# Lab notebook: a nanobody against an FHA domain

The target is an FHA domain-containing protein from Cytophagales; FHA domains are best known for recognising phosphothreonine peptides. The site poses a mixed chemical problem. Its loops put charged side chains of both signs beside exposed aromatic rings, and a strand adds a greasy patch. A binder has to pair charges and bury rings on the same small surface. Every structure here is a model, and every effect on binding comes from a computed judgement of the interface, not an experiment.

Target: MKIVTVGRSAENNIILFDDKVSGKHASLTLTNNDEYYVQDFNSTNGTYVNDHKISNEPFRLMPQDVVKVGQTIIPWQTYLSESFKPQDTFTIKQSAEEEN

Starting nanobody: QVQLQESGGGLVQPGGSLRLSCAASGLTSSIAAMGWFRQAPGKEREFVAMIFWSDGFTDYADSVKGRFTISRDNGKNTVYLQMDSLKPEDTAVYYCAAVSRSRGIVVDLNGFDSWGQGTQVTVSS

Modelled complex:
Amino acid sequence: MKIVTVGRSAENNIILFDDKVSGKHASLTLTNNDEYYVQDFNSTNGTYVNDHKISNEPFRLMPQDVVKVGQTIIPWQTYLSESFKPQDTFTIKQSAEEEN
Amino acid sequence: QVQLQESGGGLVQPGGSLRLSCAASGLTSSIAAMGWFRQAPGKEREFVAMIFWSDGFTDYADSVKGRFTISRDNGKNTVYLQMDSLKPEDTAVYYCAAVSRSRGIVVDLNGFDSWGQGTQVTVSS
């Protein structure tokens, strides 16, 4: 089971720099049965799946669903992939001379 | 390309105060947020505080809430970290960092893409 939190606050696994996003806005879940869910945490501007606002209950996602948080469409499939490993807290190791 | 320069570090006694400054130059119109991180010897770099450029939203690590205040200079690309009630565990090199806006607007944990050289803060009796 994998849980990825999304919001403006640095305590989220995914930090969105979007002024329409709440501090703790939503979560994404991959269950042990390979089911995908999104849950809105009563955000100010809501979470949308295929342009439809969801409630604060877990909403079942299909692989091609488009999830929008604030003004940002998120690549939620990437965040829930096995190769993606977000930090529980915001911690960065700086490489010498790294520039993206 | 954003260049960041920290200043204001130094030696201070427990309970004292210090103010760090970070001046940004270069492609500053692309800044979405700026923040402060710190690294103590033998530890990983950790988040301290950040401020959003558009609306001034701030967030803090739990260990500094109520003691540290991040702010920005209106009209200049400078952020400040006011550090009050300093403790020995606040001893670290403090780094300024910036997040650039990008098309598509999703910034994950690699979102801080510009870094300063760091300034030493030492809290010791």

Numbering is sequential along each chain, not an antibody scheme. In the starting model, binder Asp55 and Asp59 (CDR2) engage target Arg8, Ser9 and Ala10, while binder Phe52 (CDR2) and Phe112 (CDR3) lie against target Phe17.

## 1. Asp55Asn and Phe112Ile

Predicted affinity for the Asp55Asn, Phe112Ile variant goes down, so the start remains the running best. Asp55, in CDR2, forms a salt bridge with target Arg8; Phe112, in CDR3, packs against target Phe17 and Phe90. The variant's model settles into no trustworthy pose, so its new contacts cannot be read. Asn carries no charge to pair with Arg8, which may contribute, but the two mutations are not separated.

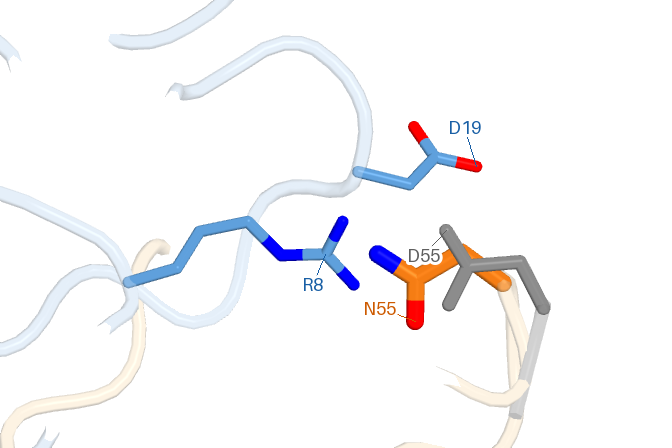
Close-up of Asp55Asn with target Arg8 and Asp19, the old side chain gray, the new one orange and the target's residues blue, laid onto the earlier design's pose. Only one of the repeated predictions is pictured each time, with dashes for its possible hydrogen bonds; a bond that most other predictions lack is treated as absent in the text.

## 2. Phe52Leu and Asp59His

Judged against the running best, Phe52Leu with Asp59His is predicted to confer diminished binding to the target, and the start is kept. Both sites are in CDR2. Phe52 packs on target Arg8 and Phe17; Asp59 hydrogen-bonds to Ser9 and to the backbone of Ala10. The new pose is too uncertain to show what replaces these contacts. Leu is still greasy but lacks an aromatic ring, a possible factor.

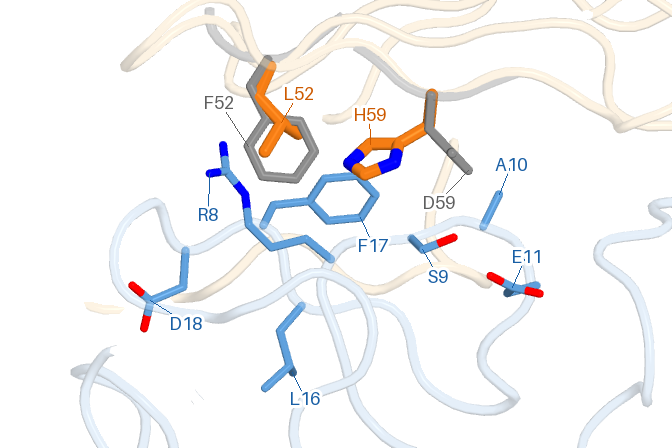
Close-up of Asp59His and Phe52Leu, laid onto the earlier design's pose, with target Arg8, Ser9, Ala10, Glu11, Leu16, Phe17 and Asp18.

## 3. Phe52Val and Phe112Leu

Variant Phe52Val, Phe112Leu, scored against the target: a predicted loss in affinity. The start stays in place. Both original rings, one in CDR2 and one in CDR3, lie against target Phe17, with Phe52 also on Arg8 and Phe112 also on Phe90. The model gives no reliable view of the replacements. Both are smaller and non-aromatic, so less ring packing is a reasonable inference.

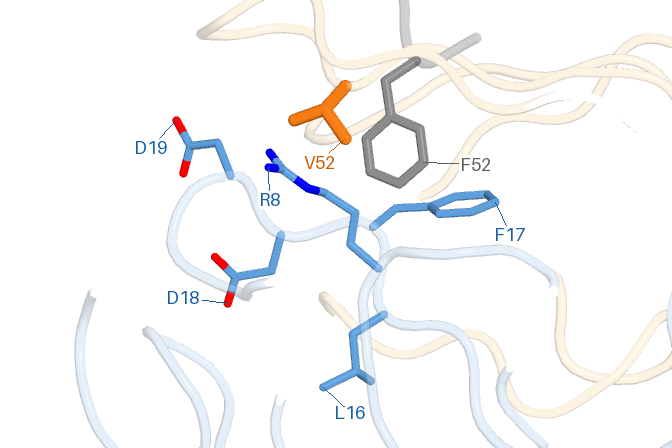
Close-up of Phe52Val with target Arg8, Leu16, Phe17, Asp18 and Asp19.

## 4. Phe57Tyr, Val99His, Gly104Arg and Val106Gly

Predicted affinity for the Phe57Tyr, Val99His, Gly104Arg, Val106Gly variant goes up, and it becomes the running best. Tyr57, in CDR2, still packs on target Arg8, and His99, in CDR3, still packs on Phe17. Elsewhere in CDR3, Arg104 loses a light touch on Thr72 without finding a steady partner, while Gly106 now grazes Pro75. The pose shifts, but these contacts do not explain the gain.

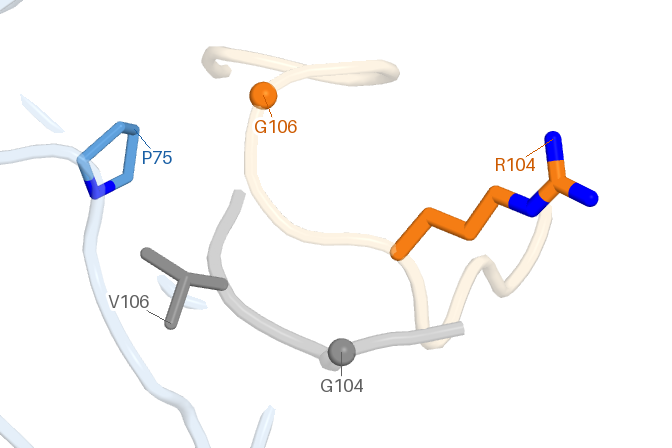
Close-up of Val106Gly and Gly104Arg with target Pro75, the old binder laid onto the new pose.

## 5. Ile105Thr and Phe112Trp

Judged against the running best, Ile105Thr with Phe112Trp is predicted to confer essentially no change in binding to the target, and it is not carried forward. Both sites are in CDR3. Ile105 packs on target Thr72 and Ile73; Thr105 holds neither. Trp112 keeps Phe17 and adds Phe90, and in the shifted pose binder Met50 reaches Ile15. Losses and gains may offset each other.

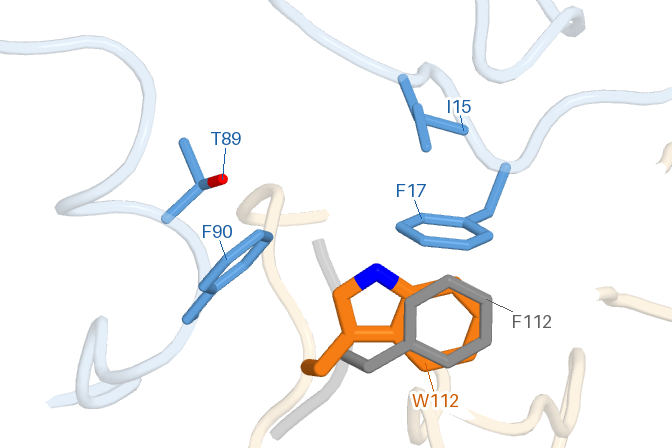
Close-up of Phe112Trp with target Ile15, Phe17, Thr89 and Phe90.

## 6. Tyr57Arg, Leu109Thr and Gly111Glu

Variant Tyr57Arg, Leu109Thr, Gly111Glu, scored against the target: a large predicted loss in affinity. The running best is unchanged. Tyr57, in CDR2, packs on target Arg8. In CDR3, Leu109 packs on Phe84 and Gly111 lightly touches Phe17 and Thr89. No dependable pose emerges for the variant. Arg57 would bring positive charge towards Arg8, a plausible source of repulsion, though its share of the loss is unknown.

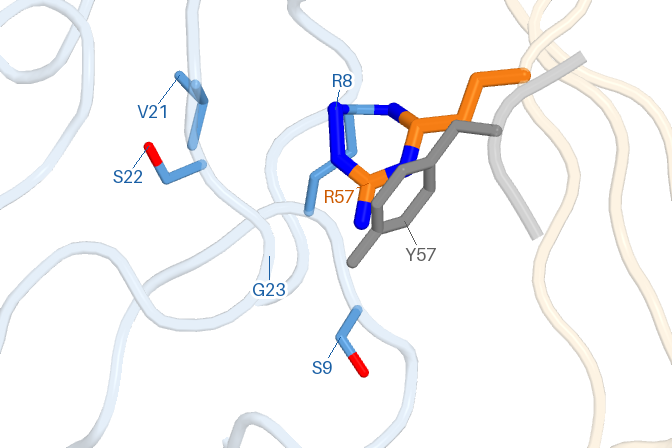
Close-up of Tyr57Arg with target Arg8, Ser9, Val21, Ser22 and Gly23.

## 7. Tyr57Pro, Ile105Leu and Ser114Pro

Predicted affinity for the Tyr57Pro, Ile105Leu, Ser114Pro variant goes down sharply, and the running best stands. Tyr57 packs on target Arg8 from CDR2; Ile105, in CDR3, packs on Thr72 and Ile73; Ser114, late in CDR3, has no steady target contact. The variant's placement is too doubtful to interpret. Pro57 lacks the aromatic ring that met Arg8, but any of the three mutations could matter.

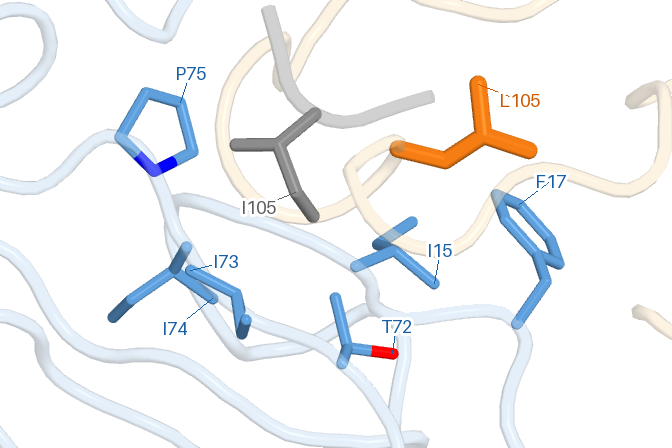
Close-up of Ile105Leu, laid onto the earlier design's pose, with target Ile15, Phe17, Thr72, Ile73, Ile74 and Pro75.

## 8. Asp59Glu and Gly111Asp

Judged against the running best, Asp59Glu with Gly111Asp is predicted to confer much diminished binding to the target, so neither is kept. Asp59, in CDR2, hydrogen-bonds to target Ser9 and the backbone of Ala10; Gly111, in CDR3, only brushes Phe17 and Thr89. The variant yields no pose worth reading. Glu keeps the negative charge but is longer, so it may not fit the same place.

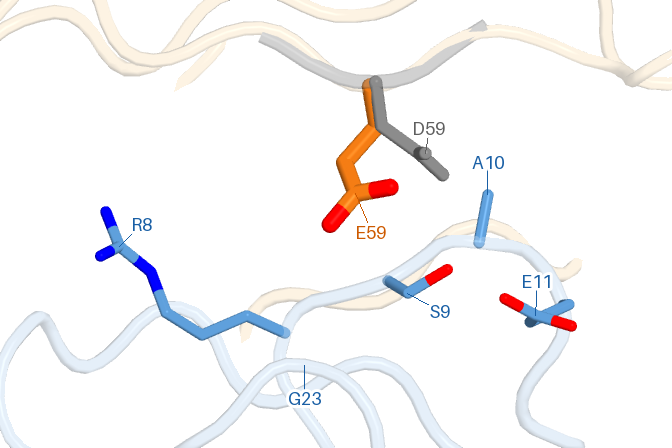
Close-up of Asp59Glu, laid onto the earlier design's pose, with target Arg8, Ser9, Ala10, Glu11 and Gly23.

## 9. Tyr57Trp and Asp108Ile

Variant Tyr57Trp, Asp108Ile, scored against the target: a predicted gain in affinity. It is the new running best. In CDR2, Trp57 packs on target Arg8, as Tyr did, and also on Ser9 and Gly23. In CDR3, Ile108 packs on Pro75, where Asp108 had no steady contact. The shifted pose costs Asp59 its bond to the Ala10 backbone and places it near like-charged Glu11. Larger nonpolar surfaces may outweigh that cost.

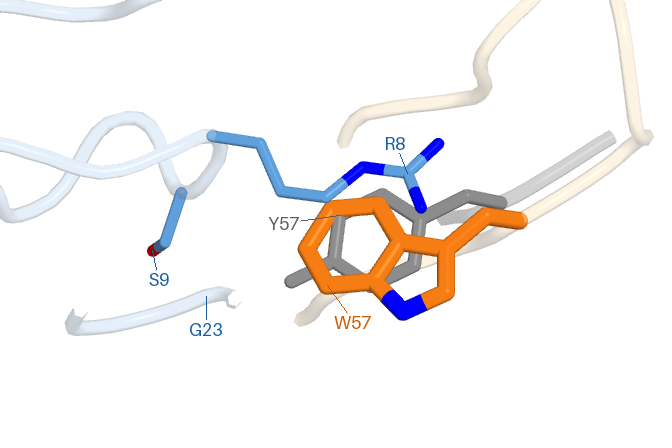
Close-up of Tyr57Trp with target Arg8, Ser9 and Gly23.

## 10. Ser54Arg and Asp59Ser

Predicted affinity for the Ser54Arg, Asp59Ser variant goes down by a large margin, and the running best holds. Both sites are in CDR2. Ser54 hydrogen-bonds to target Asp19, while Arg54 finds no steady contact. Ser59 keeps the bond to Ser9 and removes the like charge near Glu11. Binder Phe112 also leaves Ile15, and Trp115 leaves Phe90. These lost contacts fit the decline, without showing which mutation drives it.

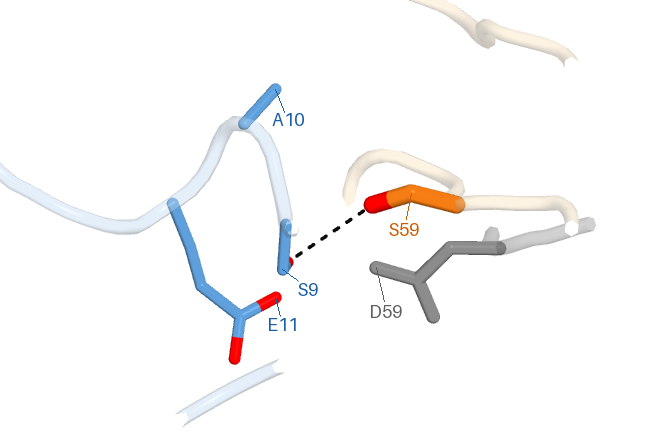
Close-up of Asp59Ser with target Ser9, Ala10 and Glu11.

## 11. Ile105Trp and Leu109Arg

Judged against the running best, Ile105Trp with Leu109Arg is predicted to confer improved binding to the target, and both mutations are carried forward. They sit in CDR3. Position 105 has no steady target contact before or after, and Arg109 gives up only Leu109's light touch on Ile92. The modelled contacts offer no explanation for the gain.

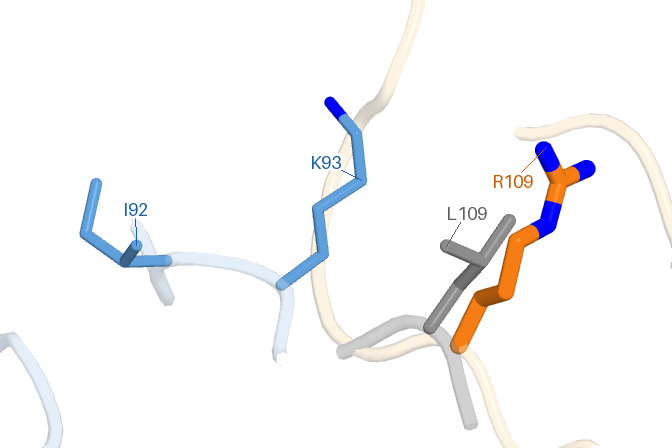
Close-up of Leu109Arg with target Ile92 and Lys93.

## 12. Ala32Ile and Val107Thr

Variant Ala32Ile, Val107Thr, scored against the target: a predicted gain in affinity. It replaces the running best. Ile32, in CDR1, grazes target Phe17 just as Ala32 did; position 107, in CDR3, lacks a steady partner with either residue. Ile offers more nonpolar surface near Phe17, but the contacts themselves leave the improvement unexplained.

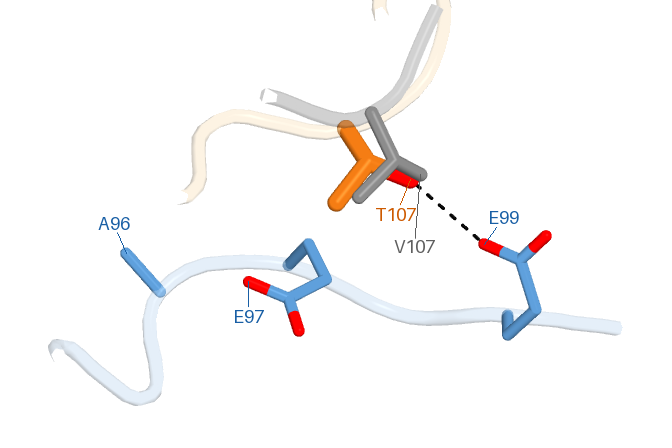
Close-up of Val107Thr with target Ala96, Glu97 and Glu99.

## 13. Thr28Ile and Ser102Arg

Predicted affinity for the Thr28Ile, Ser102Arg variant stays about the same, so the running best is retained. Thr28 is in CDR1 and Ser102 in CDR3. Neither original residue holds the target steadily, and neither replacement does. The flat result is consistent with sites that lie away from the interface.

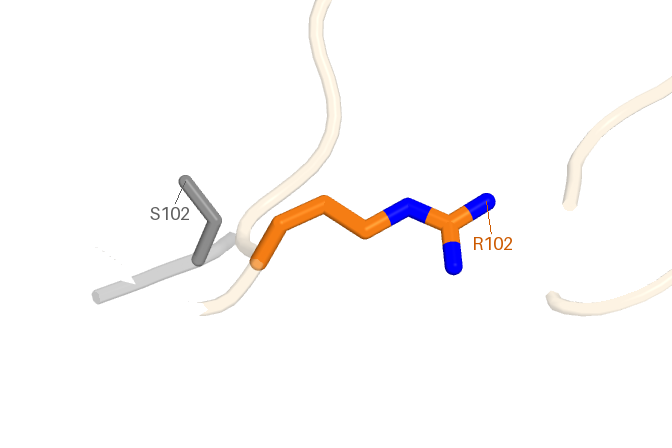
Close-up of Ser102Arg, with no target residue close enough to be drawn.

## 14. Trp57Tyr, Thr107Ile and Ile108Asp

Judged against the running best, Trp57Tyr with Thr107Ile and Ile108Asp is predicted to confer diminished binding to the target, and it is set aside. In CDR2, Tyr57 keeps target Arg8 but loses Ser9 and Gly23. In CDR3, Ile107 gains no steady contact, and Asp108 trades a light touch on Gln94 for one on Leu16. Asp59 regains the Ala10 backbone, yet affinity is still expected to fall. The smaller ring at 57 may contribute.

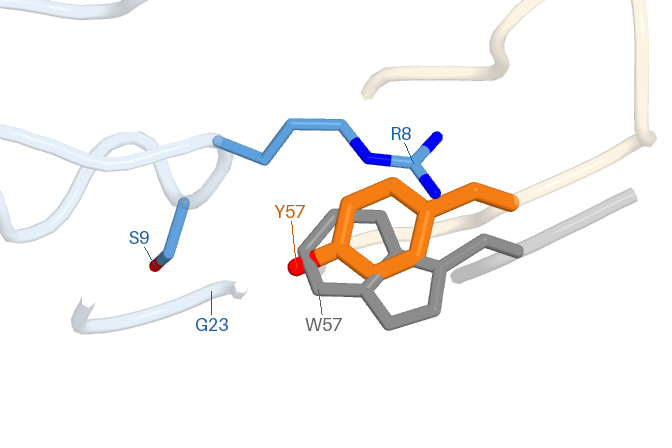
Close-up of Trp57Tyr with target Arg8, Ser9 and Gly23.

## 15. Trp53Arg, Ser100Asp and Ser102Arg

Variant Trp53Arg, Ser100Asp, Ser102Arg, scored against the target: a predicted gain in affinity. It becomes the running best. Position 53 is in CDR2, the others in CDR3, and none touches the target steadily before or after. The pose shifts, however: Asp59 recovers its bond to the Ala10 backbone and moves away from Glu11, while Arg104 forms a backbone-to-backbone hydrogen bond with Phe17. Any benefit is probably indirect, and its source among the three is unresolved.

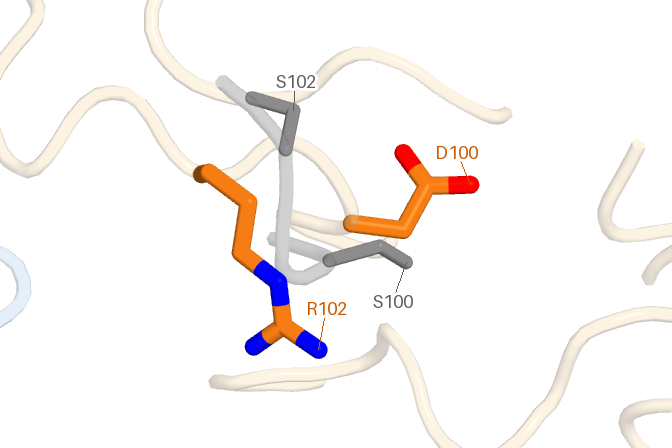
Close-up of Ser102Arg and Ser100Asp, with no target residue close enough to be drawn.

## 16. Ile32Arg, Arg104Ser and Gly106Ala

Predicted affinity for the Ile32Arg, Arg104Ser, Gly106Ala variant goes down, leaving the running best in place. Arg32, in CDR1, still packs on target Phe17 and adds a hydrogen bond to its backbone. In CDR3, Ser104 keeps the backbone bond to Phe17 and bonds to Thr72, but loses Arg104's salt bridge with Asp18. Ala106 preserves the backbone bond to Ile15. The missing charge pair is a likely contributor.

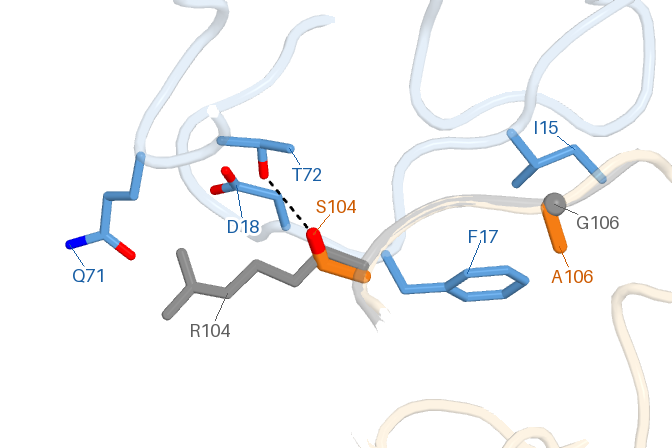
Close-up of Arg104Ser and Gly106Ala with target Ile15, Phe17, Asp18, Gln71 and Thr72.

## 17. Phe52Ala and Thr107Ser

Judged against the running best, Phe52Ala with Thr107Ser is predicted to confer much diminished binding to the target, and it is dropped. Phe52, in CDR2, packs on target Arg8 and Phe17; Ala52 merely grazes Arg8. In CDR3, Ser107 loses Thr107's contact with Pro86. The pose also moves, costing Arg104 its backbone bond to Phe17 and Trp105 its packing on Ile14 and Phe84. Ala's small side chain plausibly leaves Phe17 uncovered.

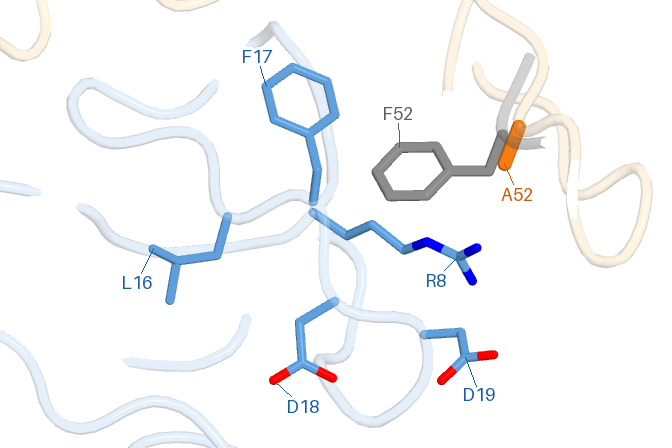
Close-up of Phe52Ala with target Arg8, Leu16, Phe17, Asp18 and Asp19.

## 18. Ser54Pro and Gly111Ala

Variant Ser54Pro, Gly111Ala, scored against the target: a predicted loss in affinity. The running best is kept. Ser54, in CDR2, hydrogen-bonds to target Asp19, and Pro54 does not. Ala111, in CDR3, packs on Phe17, which Gly111 only brushes. That added contact does not rescue the variant; losing the polar partner for Asp19 may matter more.

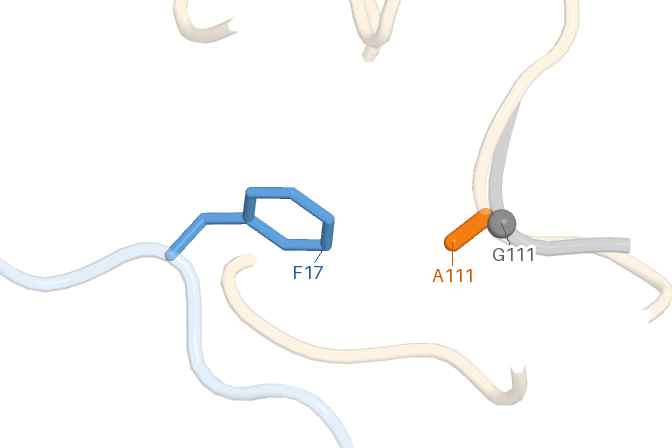
Close-up of Gly111Ala with target Phe17, the old binder laid onto the new pose.

## 19. Arg104Thr, Gly106Ala, Asn110Arg and Asp113Ser

Predicted affinity for the Arg104Thr, Gly106Ala, Asn110Arg, Asp113Ser variant goes down, and it is not adopted. All four sites are in CDR3. Thr104 retains the backbone bond to target Phe17 but loses the salt bridge with Asp18 and the packing on Thr72. Ala106 still bonds to Ile15 through its backbone. Arg110 swaps a light touch on Lys93 for one on Asn100, and position 113 stays free of the target. Binder Ile32 also leaves Phe17. Loss of Arg104's charge is again a plausible factor.

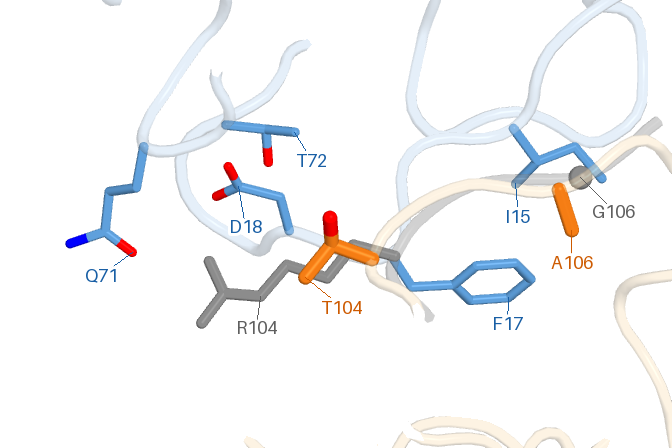
Close-up of Arg104Thr and Gly106Ala with target Ile15, Phe17, Asp18, Gln71 and Thr72.

## The overall best

The strongest predicted binder is the variant from entry 15, expected to bind far better than the start.

Final nanobody: QVQLQESGGGLVQPGGSLRLSCAASGLTSSIIAMGWFRQAPGKEREFVAMIFRSDGWTDYADSVKGRFTISRDNGKNTVYLQMDSLKPEDTAVYYCAAHDRRRRWGTIRNGFDSWGQGTQVTVSS

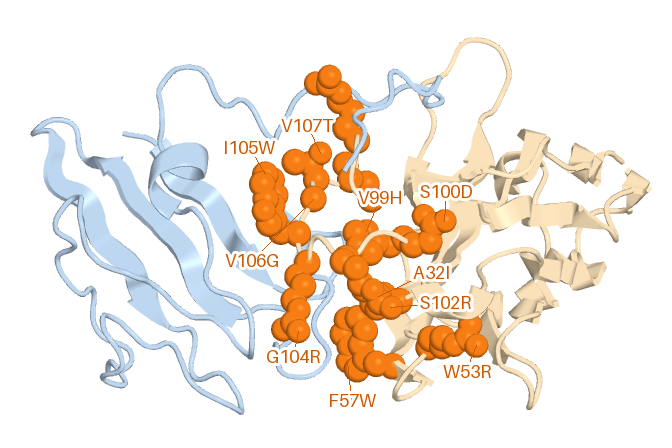
The whole final complex, target pale blue and binder pale orange, with side chains that differ from the start shown as orange spheres.

## What this target wants from a binder

The predictions favor an aromatic residue at binder position 52, over target Arg8 and Phe17: Leu, Val and Ala all accompany losses. Position 57 favors a broad ring, with Trp covering Arg8, Ser9 and Gly23; Arg and Pro appear only in much weaker variants. At 112, Phe or Trp looks suitable, while Ile and Leu do not.

Polar positions seem more exacting. Asp59 serves Ser9 and the Ala10 backbone, and His, Glu and Ser each coincide with a decline. Asp55 pairs with Arg8, Ser54 with Asp19, and Arg104 with Asp18; replacing any of them accompanies a loss. In the final model, Trp105 also covers Ile14, Pro75, Tyr79 and Phe84, while Arg109 pairs with Asp88.

The predictions advise against positive charge at 57, small side chains at 52 and acidic residues at 111. Most of these mutations were tested in company, so each lesson is a lead rather than an isolated effect.